Biochemist: The target is acylphosphatase from Endopterygota, with this sequence: MIRFVLLACLLFSSSFPVKLSRSAGEEMEMSRMLAVDFEVFGIVQGVFFRKYTQKRSKELGLKGWCMNSPNGTVIGHMEGTKAQINEMKQWLRYVGSPQSRIDKTEFRNEKEISKPSFINFEVRK

The starting minibinder is: QLERYIRDLERIIRNYRQFKRQVEQLEQQQQGEGGRERREEAREMLEELEDDVENRQQIVLNEANQ

Computed backbone of the complex, before any changes:
Amino acid sequence: MIRFVLLACLLFSSSFPVKLSRSAGEEMEMSRMLAVDFEVFGIVQGVFFRKYTQKRSKELGLKGWCMNSPNGTVIGHMEGTKAQINEMKQWLRYVGSPQSRIDKTEFRNEKEISKPSFINFEVRK
Amino acid sequence: QLERYIRDLERIIRNYRQFKRQVEQLEQQQQGEGGRERREEAREMLEELEDDVENRQQIVLNEANQ
Repeated sequence: MIRFVLLACLLFSSSFPVKLSRSAGEEMEMSRMLAVDFEVFGIVQGVFFRKYTQKRSKELGLKGWCMNSPNGTVIGHMEGTKAQINEMKQWLRYVGSPQSRIDKTEFRNEKEISKPSFINFEVRK
Repeated sequence: QLERYIRDLERIIRNYRQFKRQVEQLEQQQQGEGGRERREEAREMLEELEDDVENRQQIVLNEANQ
């Protein structure tokens, strides 16, 4: 009885370090610094979309910029941790400014970076 | 396709008109130096909306010419 319990505990204990390493690996992954470009389609001009994008980005700690495109979209660039970027991706896909209608959002050129290239989040003209 | 662009433009123009009235009300309530910063910010936001309306009008015009 006791010998089988000890063997099961040893097998379970050796699984614990792997499972704990996977959880720590998930935390390290969410802390990676990323850069990504975005484009938001819909009613996103004339509704303060860029101003709300700046506000939300600053709340999350993201750096970068956004602007109106001549095609009626809002385009931009954001840099931050993967956790921050994931939060902003949800906002850019499903929330937006109060009067906006988001038809779709595209993300491009996602890459890992060593340090941010911007010190703030700006609305460009 | 054009009909949707026109409806979107109409919504954007309504939002612009509503905000413009709010800015005009703010300017009446906060005359003088005590409210200057708030009035200047409100005018900048109104200019942003005017630019956006003009851009959307051009998009609708371009679609109508196709």

All structures and binding outcomes here are computed predictions, not measurements.

For the first trial, classify the effect of the binder changes E48→P and D52→G on affinity: enhancing, neutral or detrimental?

Structural biologist: Detrimental, by prediction. In the binder's second helix, E48 and D52 both form salt bridges with target R50. D52 also rests against target Q45 and G46 and hydrogen-bonds to N68 and the G46 backbone. The variant cannot be placed reliably, but it lacks both charges, and proline and glycine tend to destabilise helices. The starting design remains the baseline.

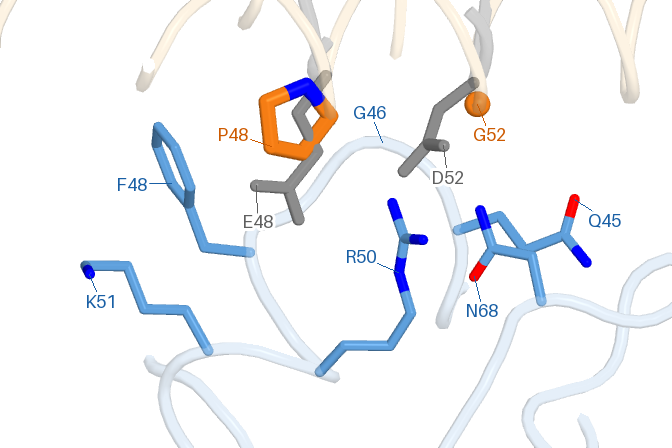
Binder changes D52→G and E48→P near target Q45, G46, R50 and N68, with old side chains gray, new ones orange and target residues blue. Each close-up shows one of several predicted models, with close polar atoms joined by dashes; the text counts only contacts that most of the models share.

Biochemist: If we make R4→E, D8→I and D52→Y, do we lose affinity?

Structural biologist: Yes, predicted affinity falls, so the baseline stays. In the first helix, R4 lies near the like-charged target R101, and D8 touches target I43. The new arrangement is uncertain. Losing D52's polar network may outweigh any relief of repulsion, though the changes aren't separated.

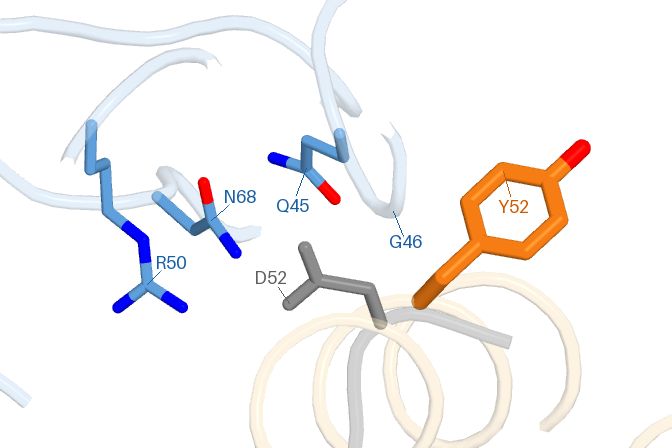
Binder change D52→Y beside target Q45, G46, R50 and N68.

Biochemist: How do I12→R, E48→L and L49→Q alter the way the binder recognises the target?

Structural biologist: Predicted recognition worsens, and none is kept. Binder I12 covers target Q45 and G46, while L49 covers G46 and F48. No dependable complex emerges, plausibly because these greasy side chains become polar while the salt-bridge partner of target R50 becomes greasy.

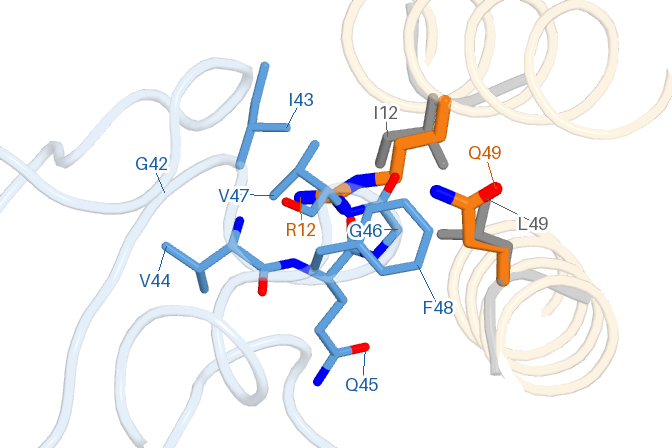
Binder changes I12→R and L49→Q, laid onto the earlier pose, near target Q45, G46 and F48.

Biochemist: Would L61→R hurt the binder's grip on the target?

Structural biologist: No, it is predicted to improve it, and this becomes the baseline. Neither side chain at this second-helix position contacts the target consistently. Binder R56 gains a hydrogen bond to the backbone of target G72, so the benefit may be indirect.

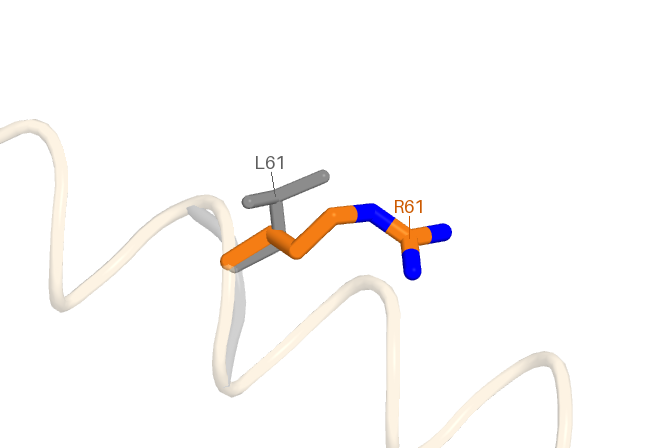
Binder change L61→R, with the old binder laid onto the new pose and no target residue close enough to draw.

Biochemist: How would you classify R11→T, Q29→F and M45→L: enhancing, neutral or detrimental?

Structural biologist: Detrimental in the model, so the baseline stands. Binder R11 lies against target I43 and hydrogen-bonds to the Q99 backbone, despite the nearby positive R101. Binder M45 nestles against target F48 and K51, while Q29 has no regular partner. The variant's placement is unresolved, but threonine and leucine may lack the reach of the originals.

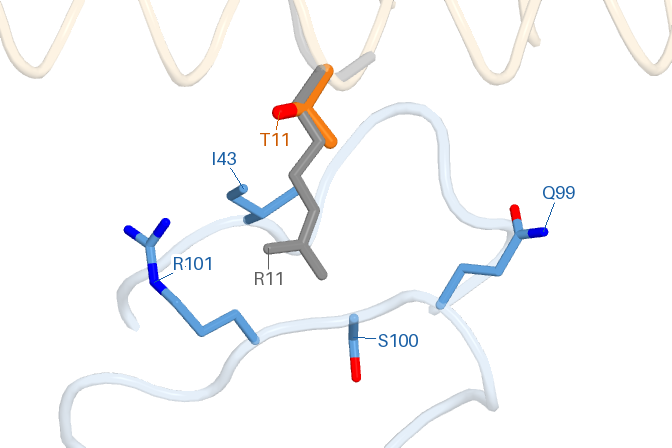
Binder change R11→T near target I43, Q99, S100 and R101.

Biochemist: Do we lose affinity with R11→N, Q22→M and E41→D?

Structural biologist: Yes, computed affinity falls, and these are dropped. Binder Q22 has no lasting contact, and E41 only grazes target K51. Shortening R11, which reaches target I43 and Q99, is therefore a suspect, but there is no trustworthy structure to confirm it.

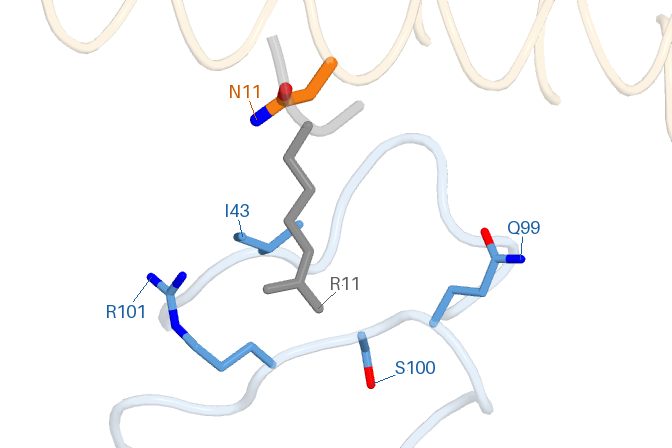
Binder change R11→N near target I43, Q99, S100 and R101.

Biochemist: What do L26→W, M45→Q and E48→I do to recognition?

Structural biologist: Predicted recognition worsens greatly, leaving the baseline in place. Binder L26 has no steady partner, but M45 and E48 both touch target F48, and E48 pairs with R50. No convincing binding mode remains, perhaps because a nonpolar contact and a salt bridge are disturbed together.

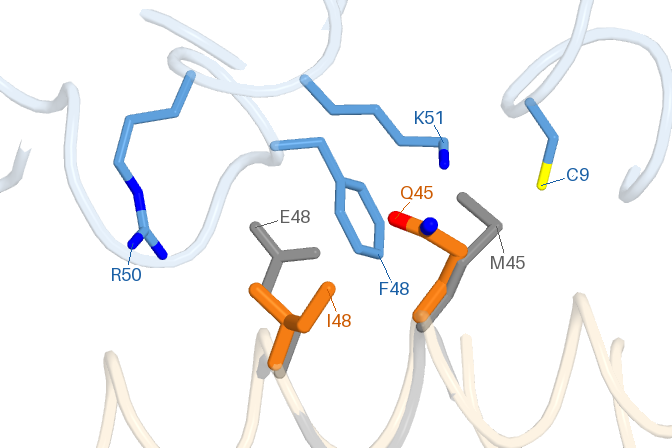
Binder changes M45→Q and E48→I, laid onto the earlier pose, near target F48, R50 and K51.

Biochemist: Would M45→Q alone hurt the grip?

Structural biologist: Yes, it is expected to weaken binding, so methionine stays. Glutamine is similar in length, but its amide probably suits the target's F48 ring and K51 carbon chain less well; its actual placement is uncertain. The loss is smaller than in the previous trial, suggesting that L26→W, E48→I or both added harm there.

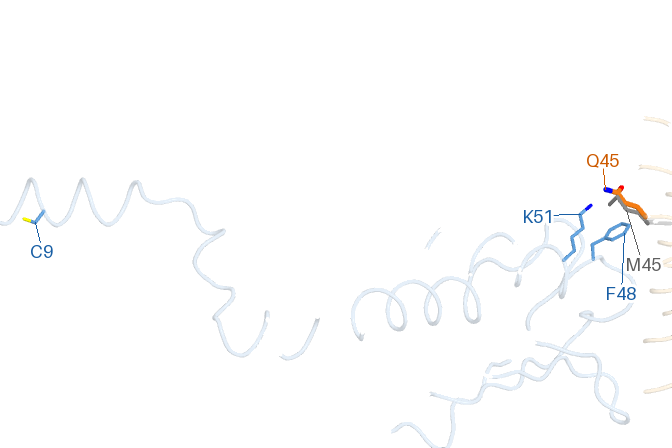
Binder change M45→Q near target F48 and K51.

Biochemist: Are L26→F and R38→E together enhancing, neutral or detrimental?

Structural biologist: Strongly enhancing, by prediction, and both join the baseline. Neither position, one in each helix, holds a target contact before or after, but the binder shifts. Its R11 now hydrogen-bonds to the backbone of target Q45, I12 gains contact with Q45, and E44 forms a salt bridge with target K51. Binder D8 and R11 leave target I43, and D8 loses a salt bridge to R101. The contacts don't reveal which change drives the shift, or how.

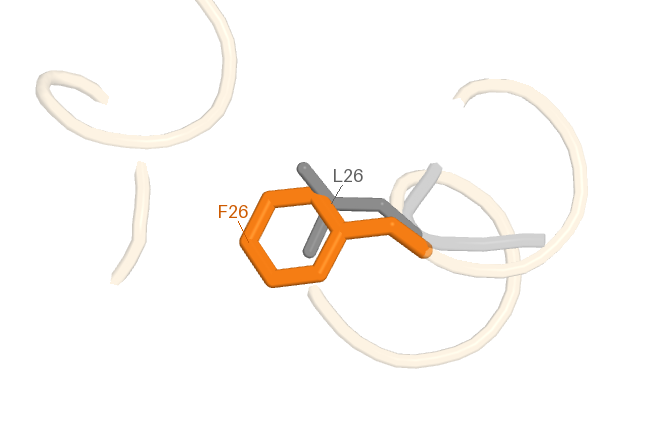
Binder change L26→F, with the old binder laid onto the new pose and no target residue within drawing range.

Biochemist: If we make M45→R, do we lose affinity?

Structural biologist: Yes, predicted affinity falls sharply, and M45 is retained. The variant finds no reliable fit. Arginine would bring positive charge beside target K51, and together with the glutamine result, this suggests the patch around target F48 prefers a nonpolar partner.

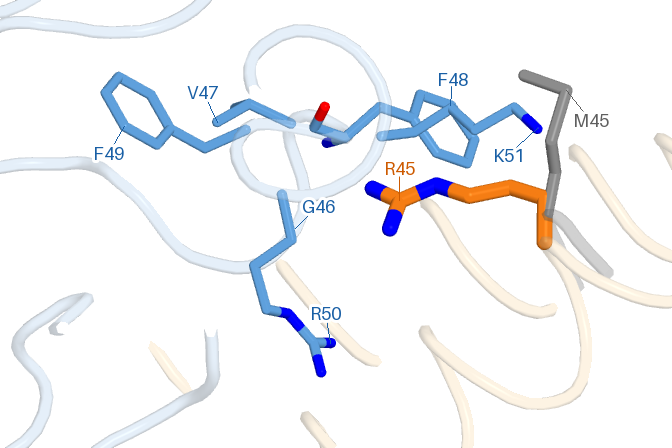
Binder change M45→R, laid onto the earlier pose, near target F48, R50 and K51.

Biochemist: How do I12→H, N15→Y and N55→L alter recognition?

Structural biologist: It becomes much worse in the model, so none carries forward. Binder I12 sits against target Q45 and G46, and N15 hydrogen-bonds to the G46 backbone. Binder N55 touches target N68 and hydrogen-bonds to Q45 and the S69 backbone. The new geometry is unclear, but rings may crowd the target loop, and leucine's side chain cannot make hydrogen bonds.

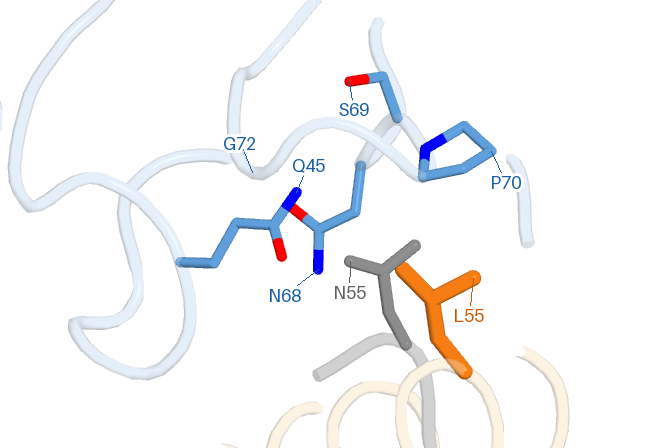
Binder change N55→L near target Q45, N68, S69 and P70.

Biochemist: Would I12→H, D52→L and I59→M hurt the grip?

Structural biologist: Yes, modelled binding weakens greatly, and the baseline holds. Binder I59 rests on target P70 and I12 on Q45 and G46, while D52 links target G46, R50 and N68. The complex is poorly defined. Leucine is roughly aspartate's size but cannot supply those polar links, which probably contributes.

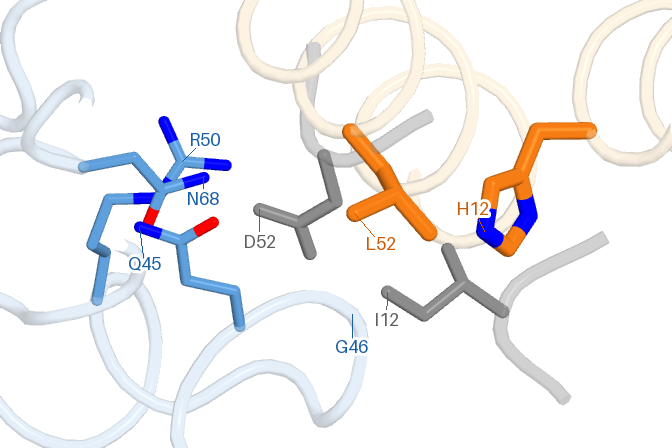
Binder changes D52→L and I12→H near target Q45, G46, R50 and N68.

Biochemist: Classify F19→W with E41→D: enhancing, neutral or detrimental?

Structural biologist: Detrimental to predicted affinity, so neither is kept. In the first helix, W19 meets target F48 as F19 does, and binder D41 forms a salt bridge with target K51, which E41 simply leans against. These contacts don't explain the loss.

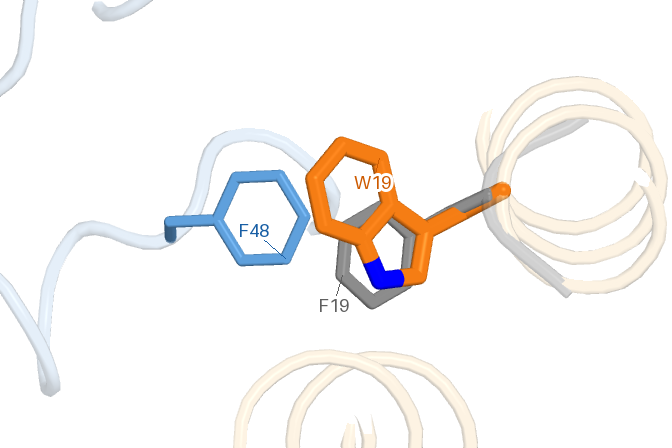
Binder change F19→W beside target F48.

Biochemist: Does Q25→E cost us affinity?

Structural biologist: No, predicted affinity is about the same. Neither glutamine nor glutamate at this first-helix position engages the target steadily, which may be why the added charge matters little. The baseline keeps Q25.

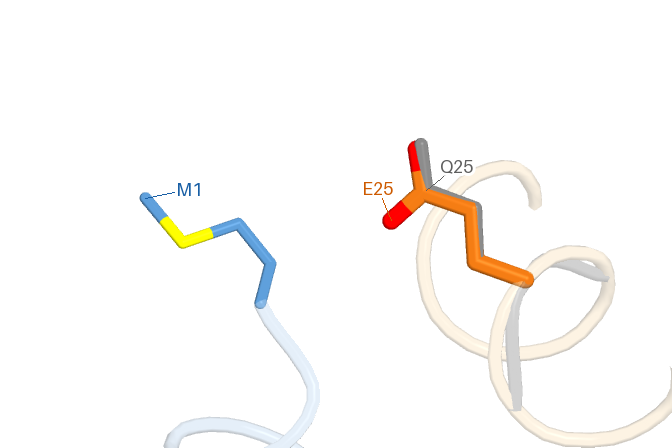
Binder change Q25→E, with the old binder laid onto the new pose and target M1 drawn.

Biochemist: How does recognition respond to E44→W and D52→L?

Structural biologist: It is predicted to worsen greatly, and both are discarded. The changes remove the acids that pair with target K51 and R50, respectively, and no credible placement results. That fits a preference for negative charge opposite these basic residues, although tryptophan's bulk could also matter.

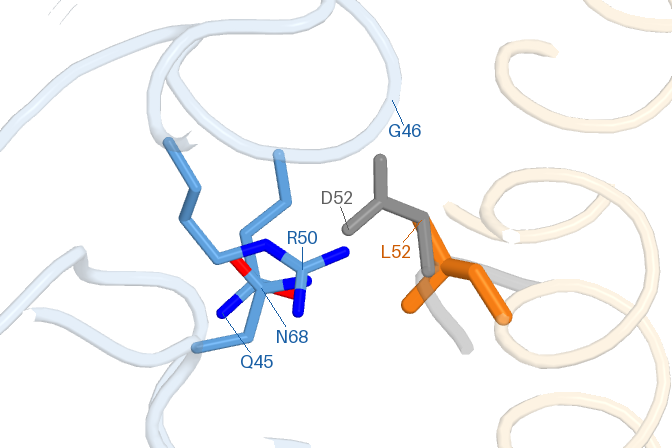
Binder change D52→L near target Q45, G46, R50 and N68.

Biochemist: Would F19→L hurt the grip?

Structural biologist: Yes, predicted binding is far weaker, so F19 stays. Leucine still touches target F48, but binder E48 stops packing against target K51. Being greasy seems insufficient here: phenylalanine's flat ring may fit F48 better and help seat the neighbouring contacts.

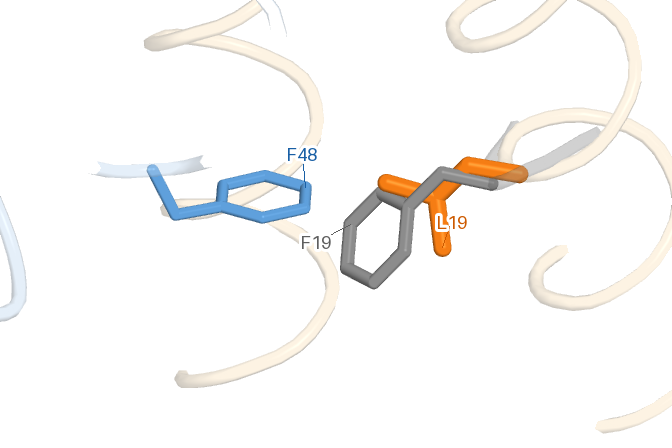
Binder change F19→L beside target F48.

Biochemist: Is Q28→R enhancing, neutral or detrimental?

Structural biologist: About neutral, as computed, and the baseline is unchanged. This first-helix position has no persistent target contact with either side chain, so there is apparently little to gain or lose.

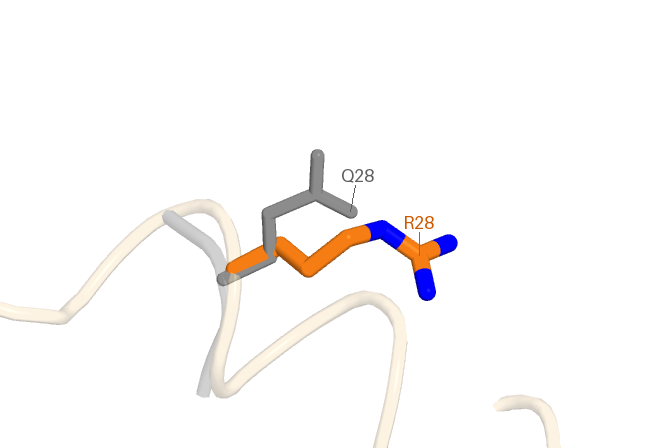
Binder change Q28→R, with no target residue near enough to draw.

Biochemist: If we make R11→M, F19→I and E48→I, do we lose affinity?

Structural biologist: Yes, predicted affinity drops steeply, and the baseline stays. Binder R11's hydrogen bond to the target Q45 backbone gives way to a faint brush with I43 and Q45, and I19 has no steady hold on target F48. Binder I48 still touches target K51 and hydrogen-bonds through its own backbone to R50, but lacks glutamate's salt bridge and its other bonds to the R50 and K51 backbone. Any of these losses could contribute.

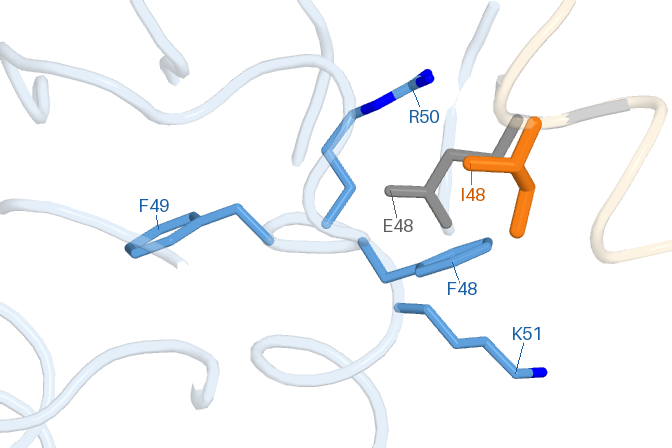
Binder change E48→I near target F48, F49, R50 and K51.

Biochemist: How do Q28→R, G35→A and R56→M alter recognition?

Structural biologist: Predicted recognition improves, and all are kept. Binder M56 lies against target Q45, replacing R56's hydrogen bond to it. Binder N55 also loses its bond to Q45, while D52 gains packing against target G46. Neither position 28 nor loop position 35 makes a regular contact. Q28→R was neutral alone, which points towards the other changes without separating them.

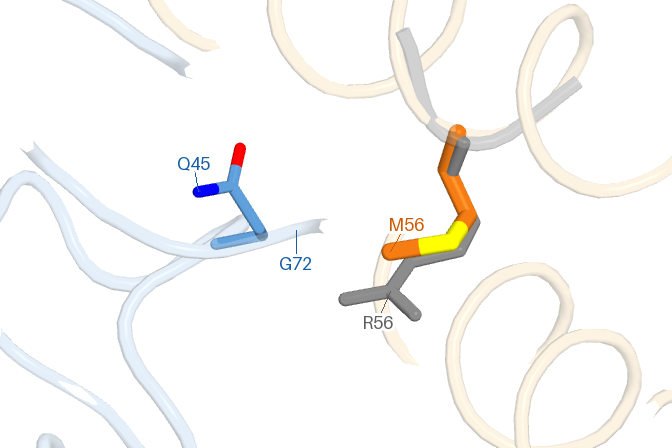
Binder change R56→M near target Q45 and G72.

Biochemist: Which design is best overall?

Structural biologist: That last variant, which is predicted to bind far better than the start, with a confidently modelled interface. It carries L26→F, Q28→R, G35→A, R38→E, R56→M and L61→R.

Its sequence is: QLERYIRDLERIIRNYRQFKRQVEQFERQQQGEGAREEREEAREMLEELEDDVENMQQIVRNEANQ

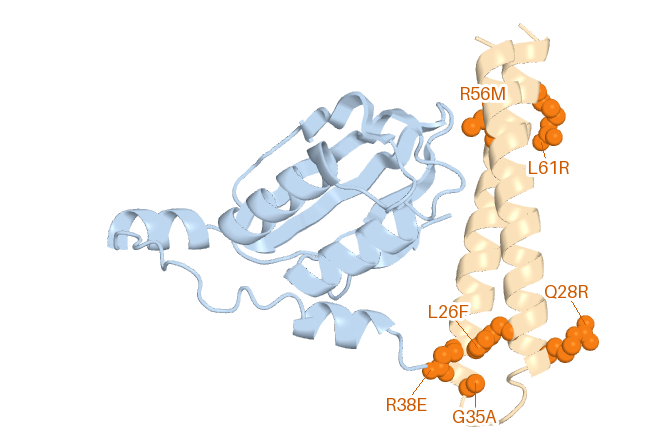
The whole final complex, with the target pale blue, the binder pale orange and side chains that differ from the start as orange spheres.

Biochemist: So what does this target want from a binder?

Structural biologist: The predictions favor nonpolar cover for target Q45, G46 and F48, supplied by binder I12, F19, M45, L49 and M56. Single changes give the clearest evidence: phenylalanine is preferred to leucine at 19, and methionine to glutamine or arginine at 45.

Beside that patch, they favor acids at binder 48 and 52, which pair with target R50 and hydrogen-bond to the nearby backbone, though these were only changed alongside other positions. Binder R11, N15 and N55 offer polar groups to the backbone of target Q45, G46 and S69, respectively, and I59 gives target P70 a nonpolar partner.

They disfavor removing those acids, putting polar or charged groups into the nonpolar patch, and probably placing proline or glycine in the contacting helix. Positions without direct contacts also deserve attention, since the largest predicted gain comes from changing 26 and 38 together while leaving the interface side chains intact.